# Editing a nanobody against protein phosphatase 5

Target sequence, from the protein phosphatase 5 catalytic subunit: AKDYENAIKFYSQAIELNPSNAIYYGNRSLAYLRTECYGYALADATRAIELDKKYIKGYYRRAASNMALGKFRAALRDYETILSGSVGQGEGPGP

Starting nanobody (VHH) sequence: QVQLQESGGGLVQAGGSLRLSCAASGRTSSIFVVGWFRQAPGKEREFVAAIIWSDGTTNYADSVKGRFTISRDNAKNTVYLQMNSLKPEDTAVYYCAAVTDIYSPNPKHYWGQGTQVTVSS

The site is mostly helical. The binder's CDR2 covers target Met67, Phe72 and Leu76, while CDR3 spans target Tyr60, Arg61, Ala64, Tyr79 and Leu83. Framework residues also reach target Leu83 and the glycine-rich tail. Numbering is sequential along each chain and follows no antibody scheme.

All structures and binding effects described here come from computation rather than measurement. Each trial modifies the parent sequence, meaning the best design up to that point.

## Trial 1: V99A/S104I

Binder Val99 rests against target Tyr60, Tyr79 and Leu83, and the backbone of binder Ser104 hydrogen-bonds to target Arg61. Following V99A/S104I, the nanobody is predicted to bind more weakly, and the edits are dropped. Ile104 keeps the backbone bond, but Ala99 reaches only target Tyr79, so the shorter side chain probably leaves a hydrophobic gap.

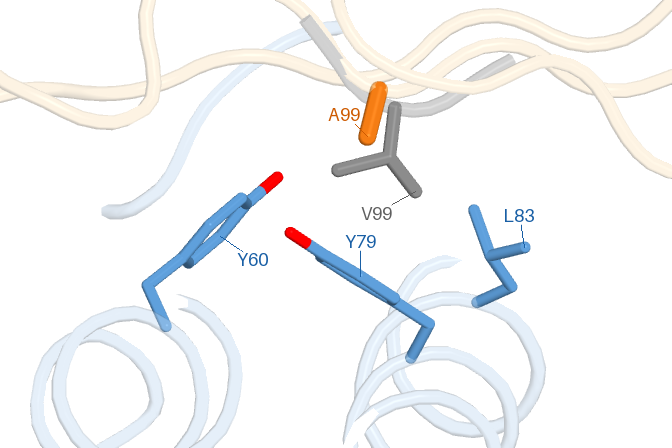
V99A with target Tyr60, Tyr79 and Leu83, showing the old side chain in gray, the new one in orange and target residues in blue. Throughout, dashed lines are the polar contacts of just the one model drawn; the text goes by what most predictions agree on, which may be fewer bonds.

## Trial 2: S104K/H109W

Binder Ser104 bonds to target Arg61. Binder His109 hydrogen-bonds to target Tyr60 and the tail backbone, and lies against target Ile82 and Leu83. S104K/H109W leaves the predicted hold far looser than that of the parent sequence. The complex cannot be modelled reliably, although crowding by tryptophan beside the tail is one possible cause.

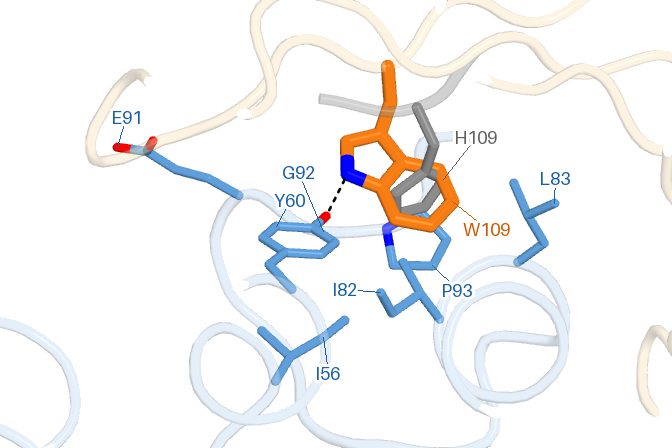
H109W with target Tyr60, Ile82, Leu83 and Glu91.

## Trial 3: V33I/Y103L

Binder Val33 contacts target Leu76 and Tyr79, and binder Tyr103 contacts target Leu33 and Ala64. With V33I/Y103L included, the binder is expected to fall far short of the parent sequence. Ile33 keeps both partners, while Leu103 loses target Ala64 and bonds through its backbone to target Arg34. Binder Ile102 also leaves Ala64, suggesting that the tyrosine helps seat CDR3.

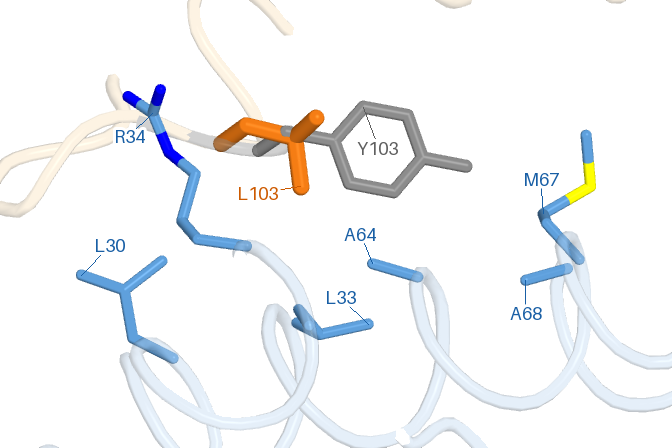
Y103L with target Leu33, Arg34 and Ala64.

## Trial 4: I52W/H109F

Binder Ile52 sits among target Met67, Phe72 and Leu76, and binder His109 bridges target Tyr60 and the tail. Following I52W/H109F, predicted binding is much weaker, and no dependable arrangement emerges. Tryptophan may overfill the hydrophobic patch, and phenylalanine may fit poorly beside the tail.

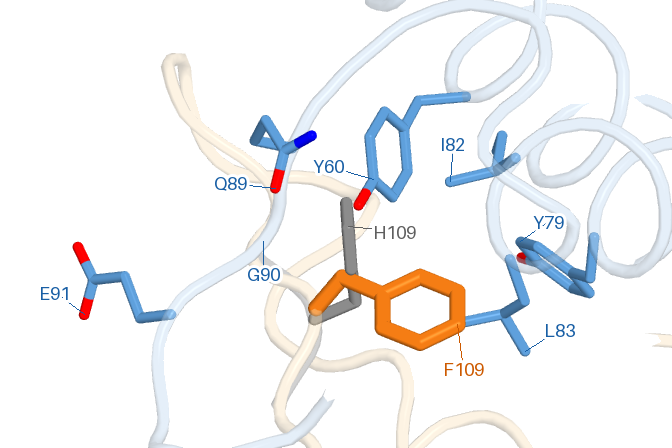
H109F laid onto the parent pose, with target Tyr60, Leu83 and Gly90.

## Trial 5: T58K/Y110F

Binder Thr58 bonds through its backbone to target Arg73, and binder Tyr110 leans on target Glu91. T58K/Y110F leaves the computed hold about as it was, so the parent sequence stays. Both contacts survive, presumably because neither needs the hydroxyl group that is removed.

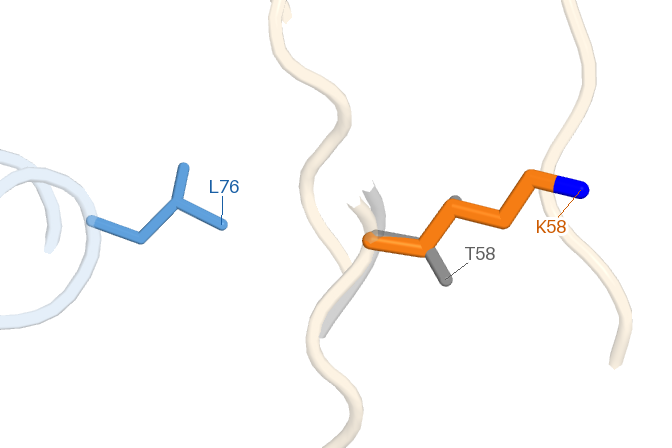
T58K with target Leu76.

## Trial 6: Y103L/P107L

Binder Tyr103 touches target Leu33 and Ala64, and binder Pro107 touches target Tyr60. As long as Y103L/P107L is included, the binder is predicted to underperform the parent sequence. Leu107 adds target Ile56, while Leu103 again trades target Ala64 for a bond to Arg34. This second decline casts suspicion on Y103L, although replacing proline could also loosen the loop.

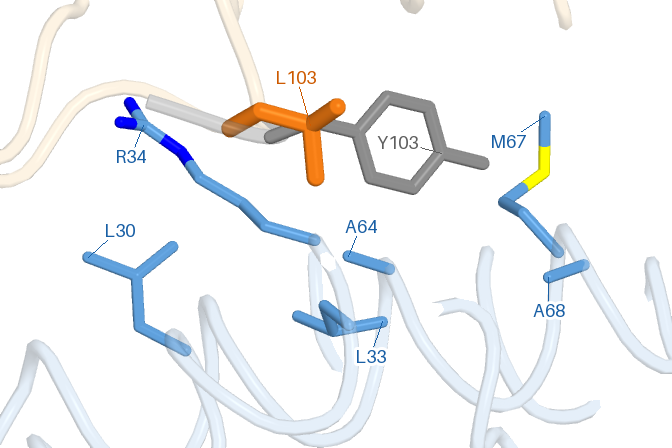
Y103L with target Leu33, Ala64 and Ala68.

## Trial 7: I52W/I102Y

Binder Ile52 contacts target Met67, Phe72 and Leu76, and binder Ile102 contacts target Ala64, Met67 and Tyr79. Following I52W/I102Y, the nanobody is predicted to bind far more weakly. Its placement is too uncertain to assign contacts, but two aromatic side chains may be more than the space around target Met67 can hold.

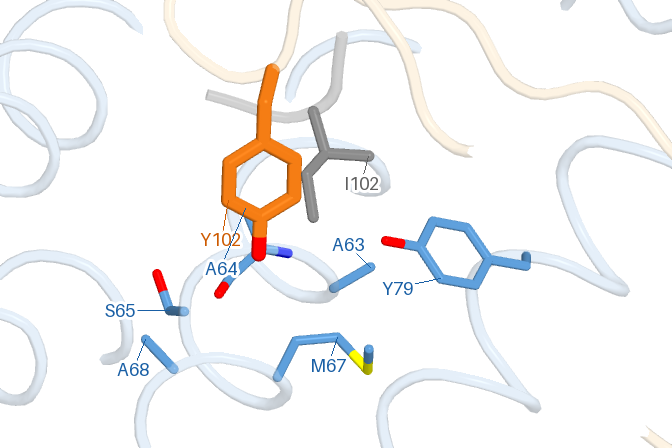
I102Y with target Ala64, Met67 and Tyr79.

## Trial 8: I52P/H109Y

Binder Ile52 covers the patch around target Phe72, and binder His109 bonds to target Tyr60 and the tail. I52P/H109Y leaves the modelled hold much looser, with no trustworthy binding geometry. Proline may distort CDR2, and tyrosine again puts a larger ring where room may be limited.

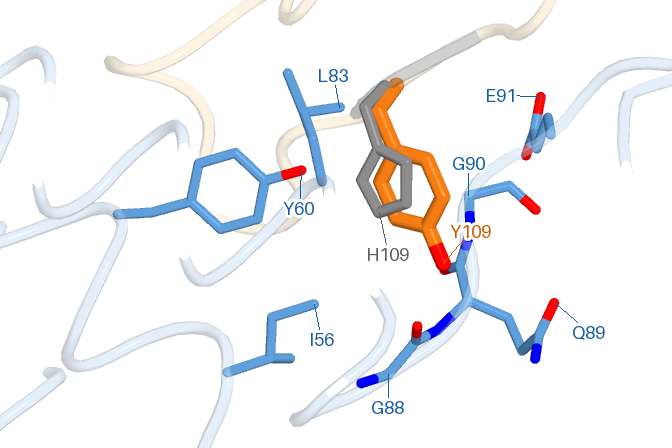
H109Y laid onto the parent pose, with target Tyr60, Leu83 and Gln89.

## Trial 9: F32D/D55V

Binder Phe32 only grazes target Met67, and binder Asp55 lies against target Phe72. With F32D/D55V included, the binder is expected to outbind the parent sequence, and both edits are carried forward. Asp32 contacts target Tyr79, Val55 stays on target Phe72, and binder Asn59 gains a hydrogen bond to target Glu80. Valine plausibly suits an aromatic neighbour better than a carboxylate does, though either edit could be responsible.

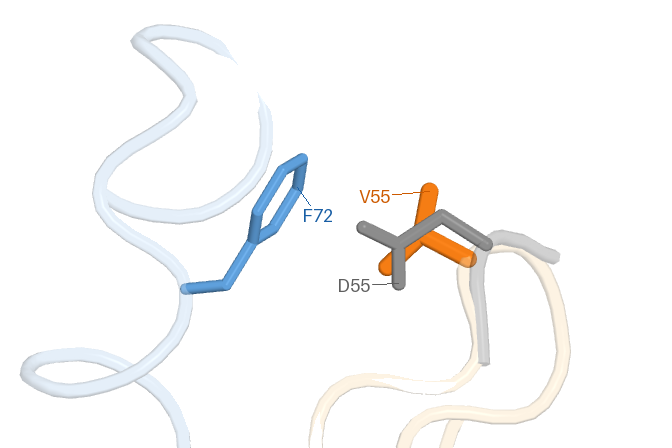
D55V with target Phe72.

## Trial 10: V33A/H109K

Binder Val33 now touches target Tyr79, while binder His109 contacts target Leu83 and bonds to Tyr60 and Gly90. Following V33A/H109K, predicted binding is stronger, and this design becomes the parent sequence. Ala33 keeps its contact, and Lys109 hydrogen-bonds to the backbone of target Ile82, Gly85 and Val87. Lysine may suit exposed carbonyls at the helix end, while alanine may make room for binder Ile52, which now reaches target Tyr79.

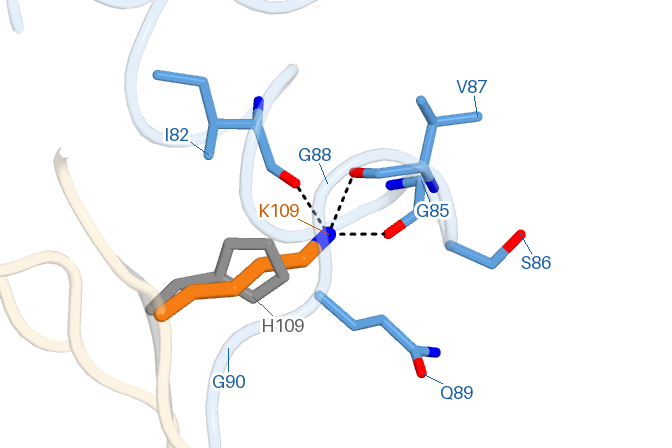
H109K with target Ile82, Gly85 and Val87.

## Trial 11: I51L/K109F

Binder Ile51 scarcely reaches target Leu76, whereas binder Lys109 bonds to the target backbone around Gly85. I51L/K109F leaves the predicted hold looser than that of the parent sequence. Leu51 remains peripheral, and Phe109 gives up the lysine's bonds, moving toward target Tyr60, Gly90 and Glu91. A large aromatic ring again seems unsuited to this position.

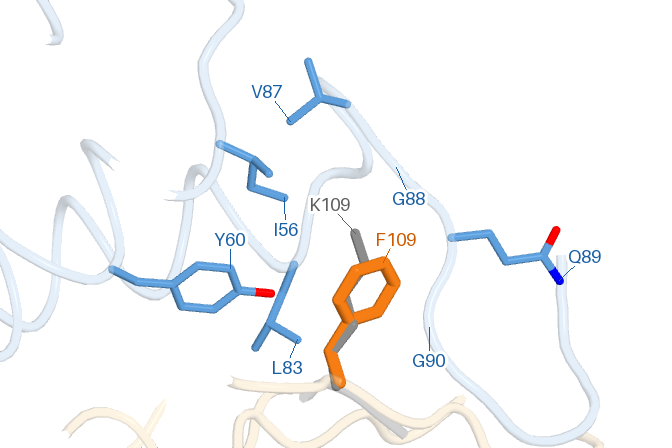
K109F with target Tyr60, Gln89 and Gly90.

## Trial 12: D32E/Y110S

Binder Asp32 contacts target Tyr79, and binder Tyr110 contacts target Glu91. With D32E/Y110S included, the binder is expected to track the parent sequence closely, and the edits are not kept. Glu32 preserves both charge and contact, while Ser110 nearly loses target Glu91. The ring at binder position 110 therefore appears to contribute little.

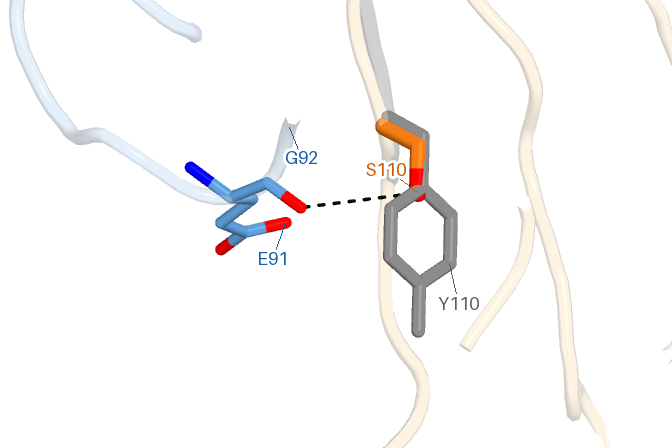
Y110S with target Glu91 and Gly92.

## Trial 13: T57F/K109S

Binder Thr57 lies against target Phe72 and Arg73, and binder Lys109 bonds to target Ile82, Gly85 and Val87. Following T57F/K109S, the nanobody is predicted to bind about as strongly as before, and the parent sequence stands. Phe57 keeps the same partners, Ser109 makes little contact, and binder Ala97 and Trp111 settle on target Leu83. Either the lysine's bonds are dispensable or other packing offsets their loss.

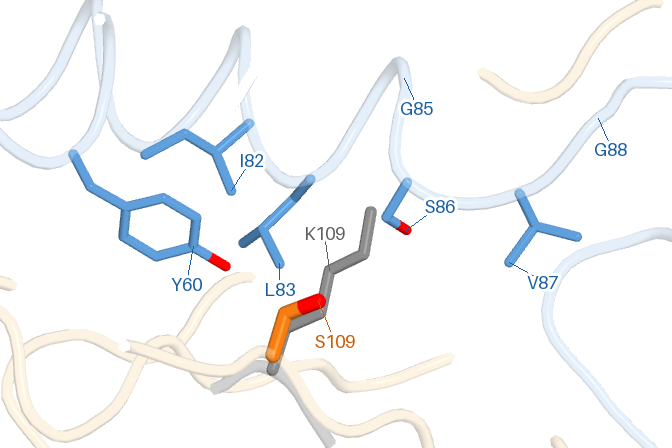
K109S with target Tyr60, Leu83 and Ser86.

## Trial 14: G35H/P105D

Binder Gly35 hardly meets target Leu83, while binder Pro105 contacts target Leu30 and bonds through its backbone to Arg61. G35H/P105D leaves the computed hold essentially unchanged and is not adopted. His35 bonds to the target Leu76 backbone and touches Tyr79, Glu80 and Leu83, and Asp105 adds a salt bridge to target Arg61. Lost packing at binder Asp32 and Ile52, or the cost of burying polar groups, may cancel these gains.

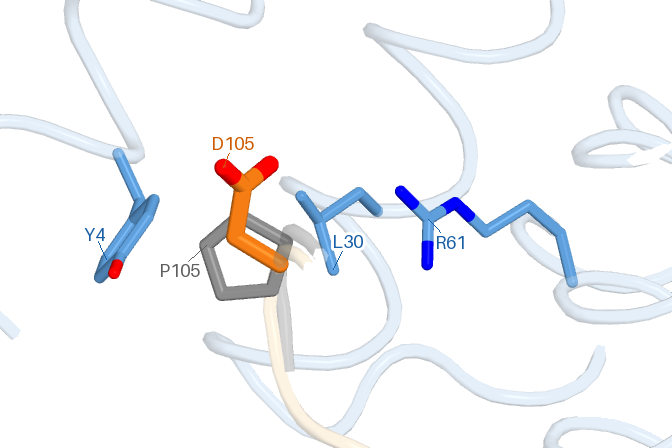
P105D with target Tyr4, Leu30 and Arg61.

## Trial 15: I102L/S104P

Binder Ile102 nestles among target Tyr60, Ala63, Ala64 and Tyr79, and binder Ser104 bonds to target Arg61. As long as I102L/S104P is included, the binder is predicted to underperform the parent sequence by a wide margin. Leu102 gains a backbone bond to target Arg61 but loses Tyr60 and Ala63, and Pro104 loses the serine's bond. Altered branching and a constrained backbone could each upset the fit of CDR3.

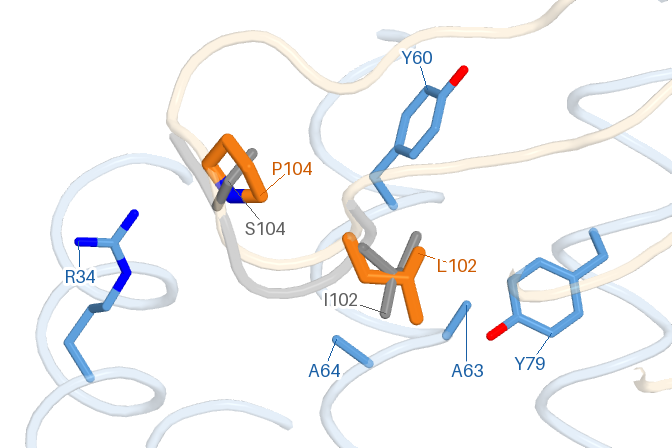
I102L/S104P with target Arg34, Tyr60, Ala64 and Tyr79.

## Trial 16: I52Y/T57S

Binder Ile52 contacts target Met67, Phe72, Leu76 and Tyr79, and binder Thr57 contacts target Phe72 and Arg73. Following I52Y/T57S, predicted binding is far weaker. Tyr52 adds packing and hydrogen bonds to the target backbone, so its own contacts do not explain the decline. Binder Ser57 and Thr58 both lose target Arg73, however, which may mean that CDR2 is displaced.

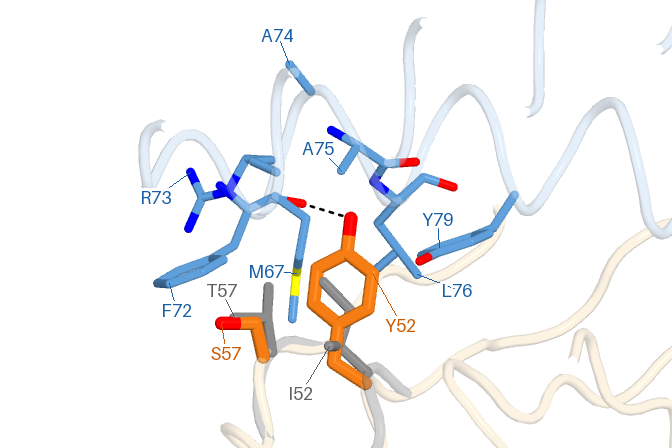
I52Y/T57S with target Met67, Phe72, Arg73 and Leu76.

## Trial 17: A50L/S104W

Binder Ala50 only brushes target Leu76 and Glu80, and binder Ser104 offers its backbone to target Arg61. A50L/S104W leaves the predicted hold tighter, and both edits enter the parent sequence. Leu50 reaches target Leu76, Tyr79 and Glu80, while Trp104 keeps the backbone bond and lies against target Arg34. Both probably fill unused space, outweighing the lost bond between binder Asn59 and target Glu80.

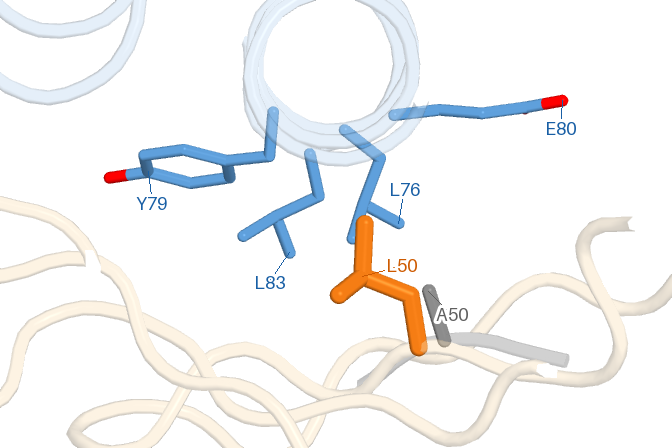
A50L with target Leu76, Tyr79 and Glu80.

## Trial 18: L50E/N106P

Binder Leu50 contacts target Leu76, Tyr79 and Glu80, and binder Asn106 hydrogen-bonds to target Lys57. With L50E/N106P included, the binder is expected to bind far less well than the parent sequence, and its position is unresolved. Glutamate would put a charge on a largely nonpolar surface beside target Glu80, and proline would probably remove the bond to Lys57.

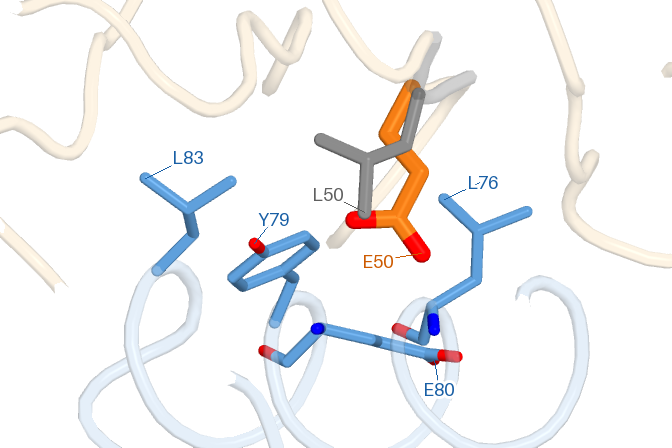
L50E with target Leu76, Tyr79, Glu80 and Leu83.

## Trial 19: V55I/A97W

Binder Val55 touches target Phe72, and binder Ala97 touches target Leu83. Following V55I/A97W, the nanobody is predicted to bind more weakly, and the edits are dropped. Both positions keep their partners, but binder Asp32, Leu50 and Lys109 each lose some packing. The bulky tryptophan may push these residues away from the target helix.

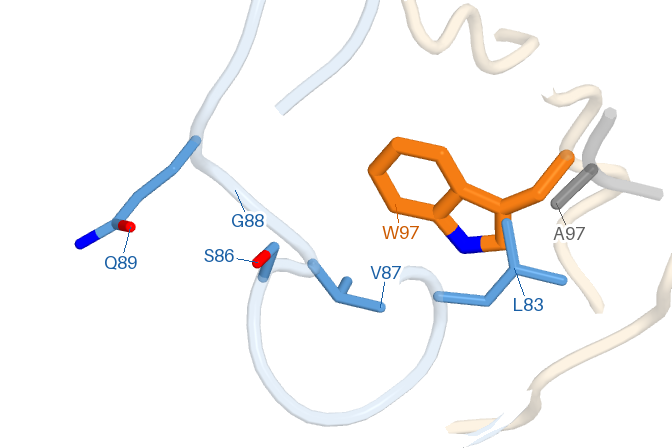
A97W with target Leu83, Ser86 and Val87.

## Final design

The best design is that of trial 17, which carries F32D/V33A/A50L/D55V/S104W/H109K. It is predicted to bind far more strongly than the starting nanobody, and its interface is modelled with confidence.

Final sequence: QVQLQESGGGLVQAGGSLRLSCAASGRTSSIDAVGWFRQAPGKEREFVALIIWSVGTTNYADSVKGRFTISRDNAKNTVYLQMNSLKPEDTAVYYCAAVTDIYWPNPKKYWGQGTQVTVSS

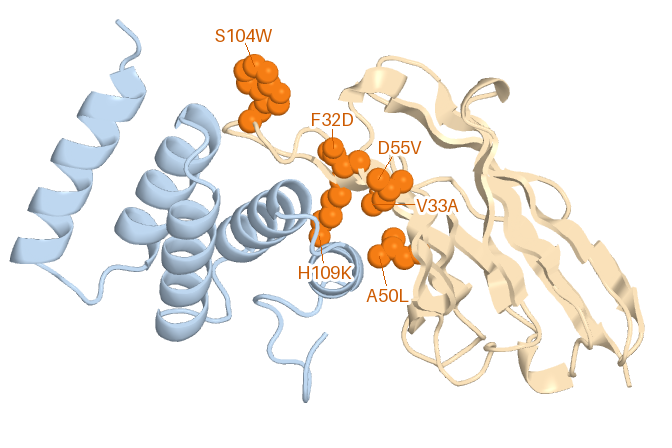
The whole final complex, with the target in pale blue, the binder in pale orange and side chains that differ from the start as orange spheres.

## What the predictions favor

Because every trial pairs two edits, preferences at single positions are inferences. The predictions favor aliphatic side chains over the target surface formed by Tyr60, Ala64, Met67, Phe72, Leu76, Tyr79 and Leu83. Binder Leu50, Ile52, Val55, Val99 and Ile102 supply them, flanked by small alanines at 33 and 97, and either acidic residue is accepted at 32.

In CDR3, they favor Tyr103 over target Ala64, Trp104 against target Arg34, and a loop that keeps its hydrogen bonds to target Arg61 and Lys57. Binder position 109 suits lysine at the helix end, although serine is tolerated alongside T57F. The side chains at binder positions 58 and 110 seem to matter little.

Changes to avoid in the binder are large aromatics at 52, 97, 102 and 109, proline at 52, 104 and 106, glutamate at 50, isoleucine at 33, alanine at 99 and leucine at 103. Added bulk appears to help predicted binding where there is room for it, whereas extra polar contacts are no guarantee of a gain.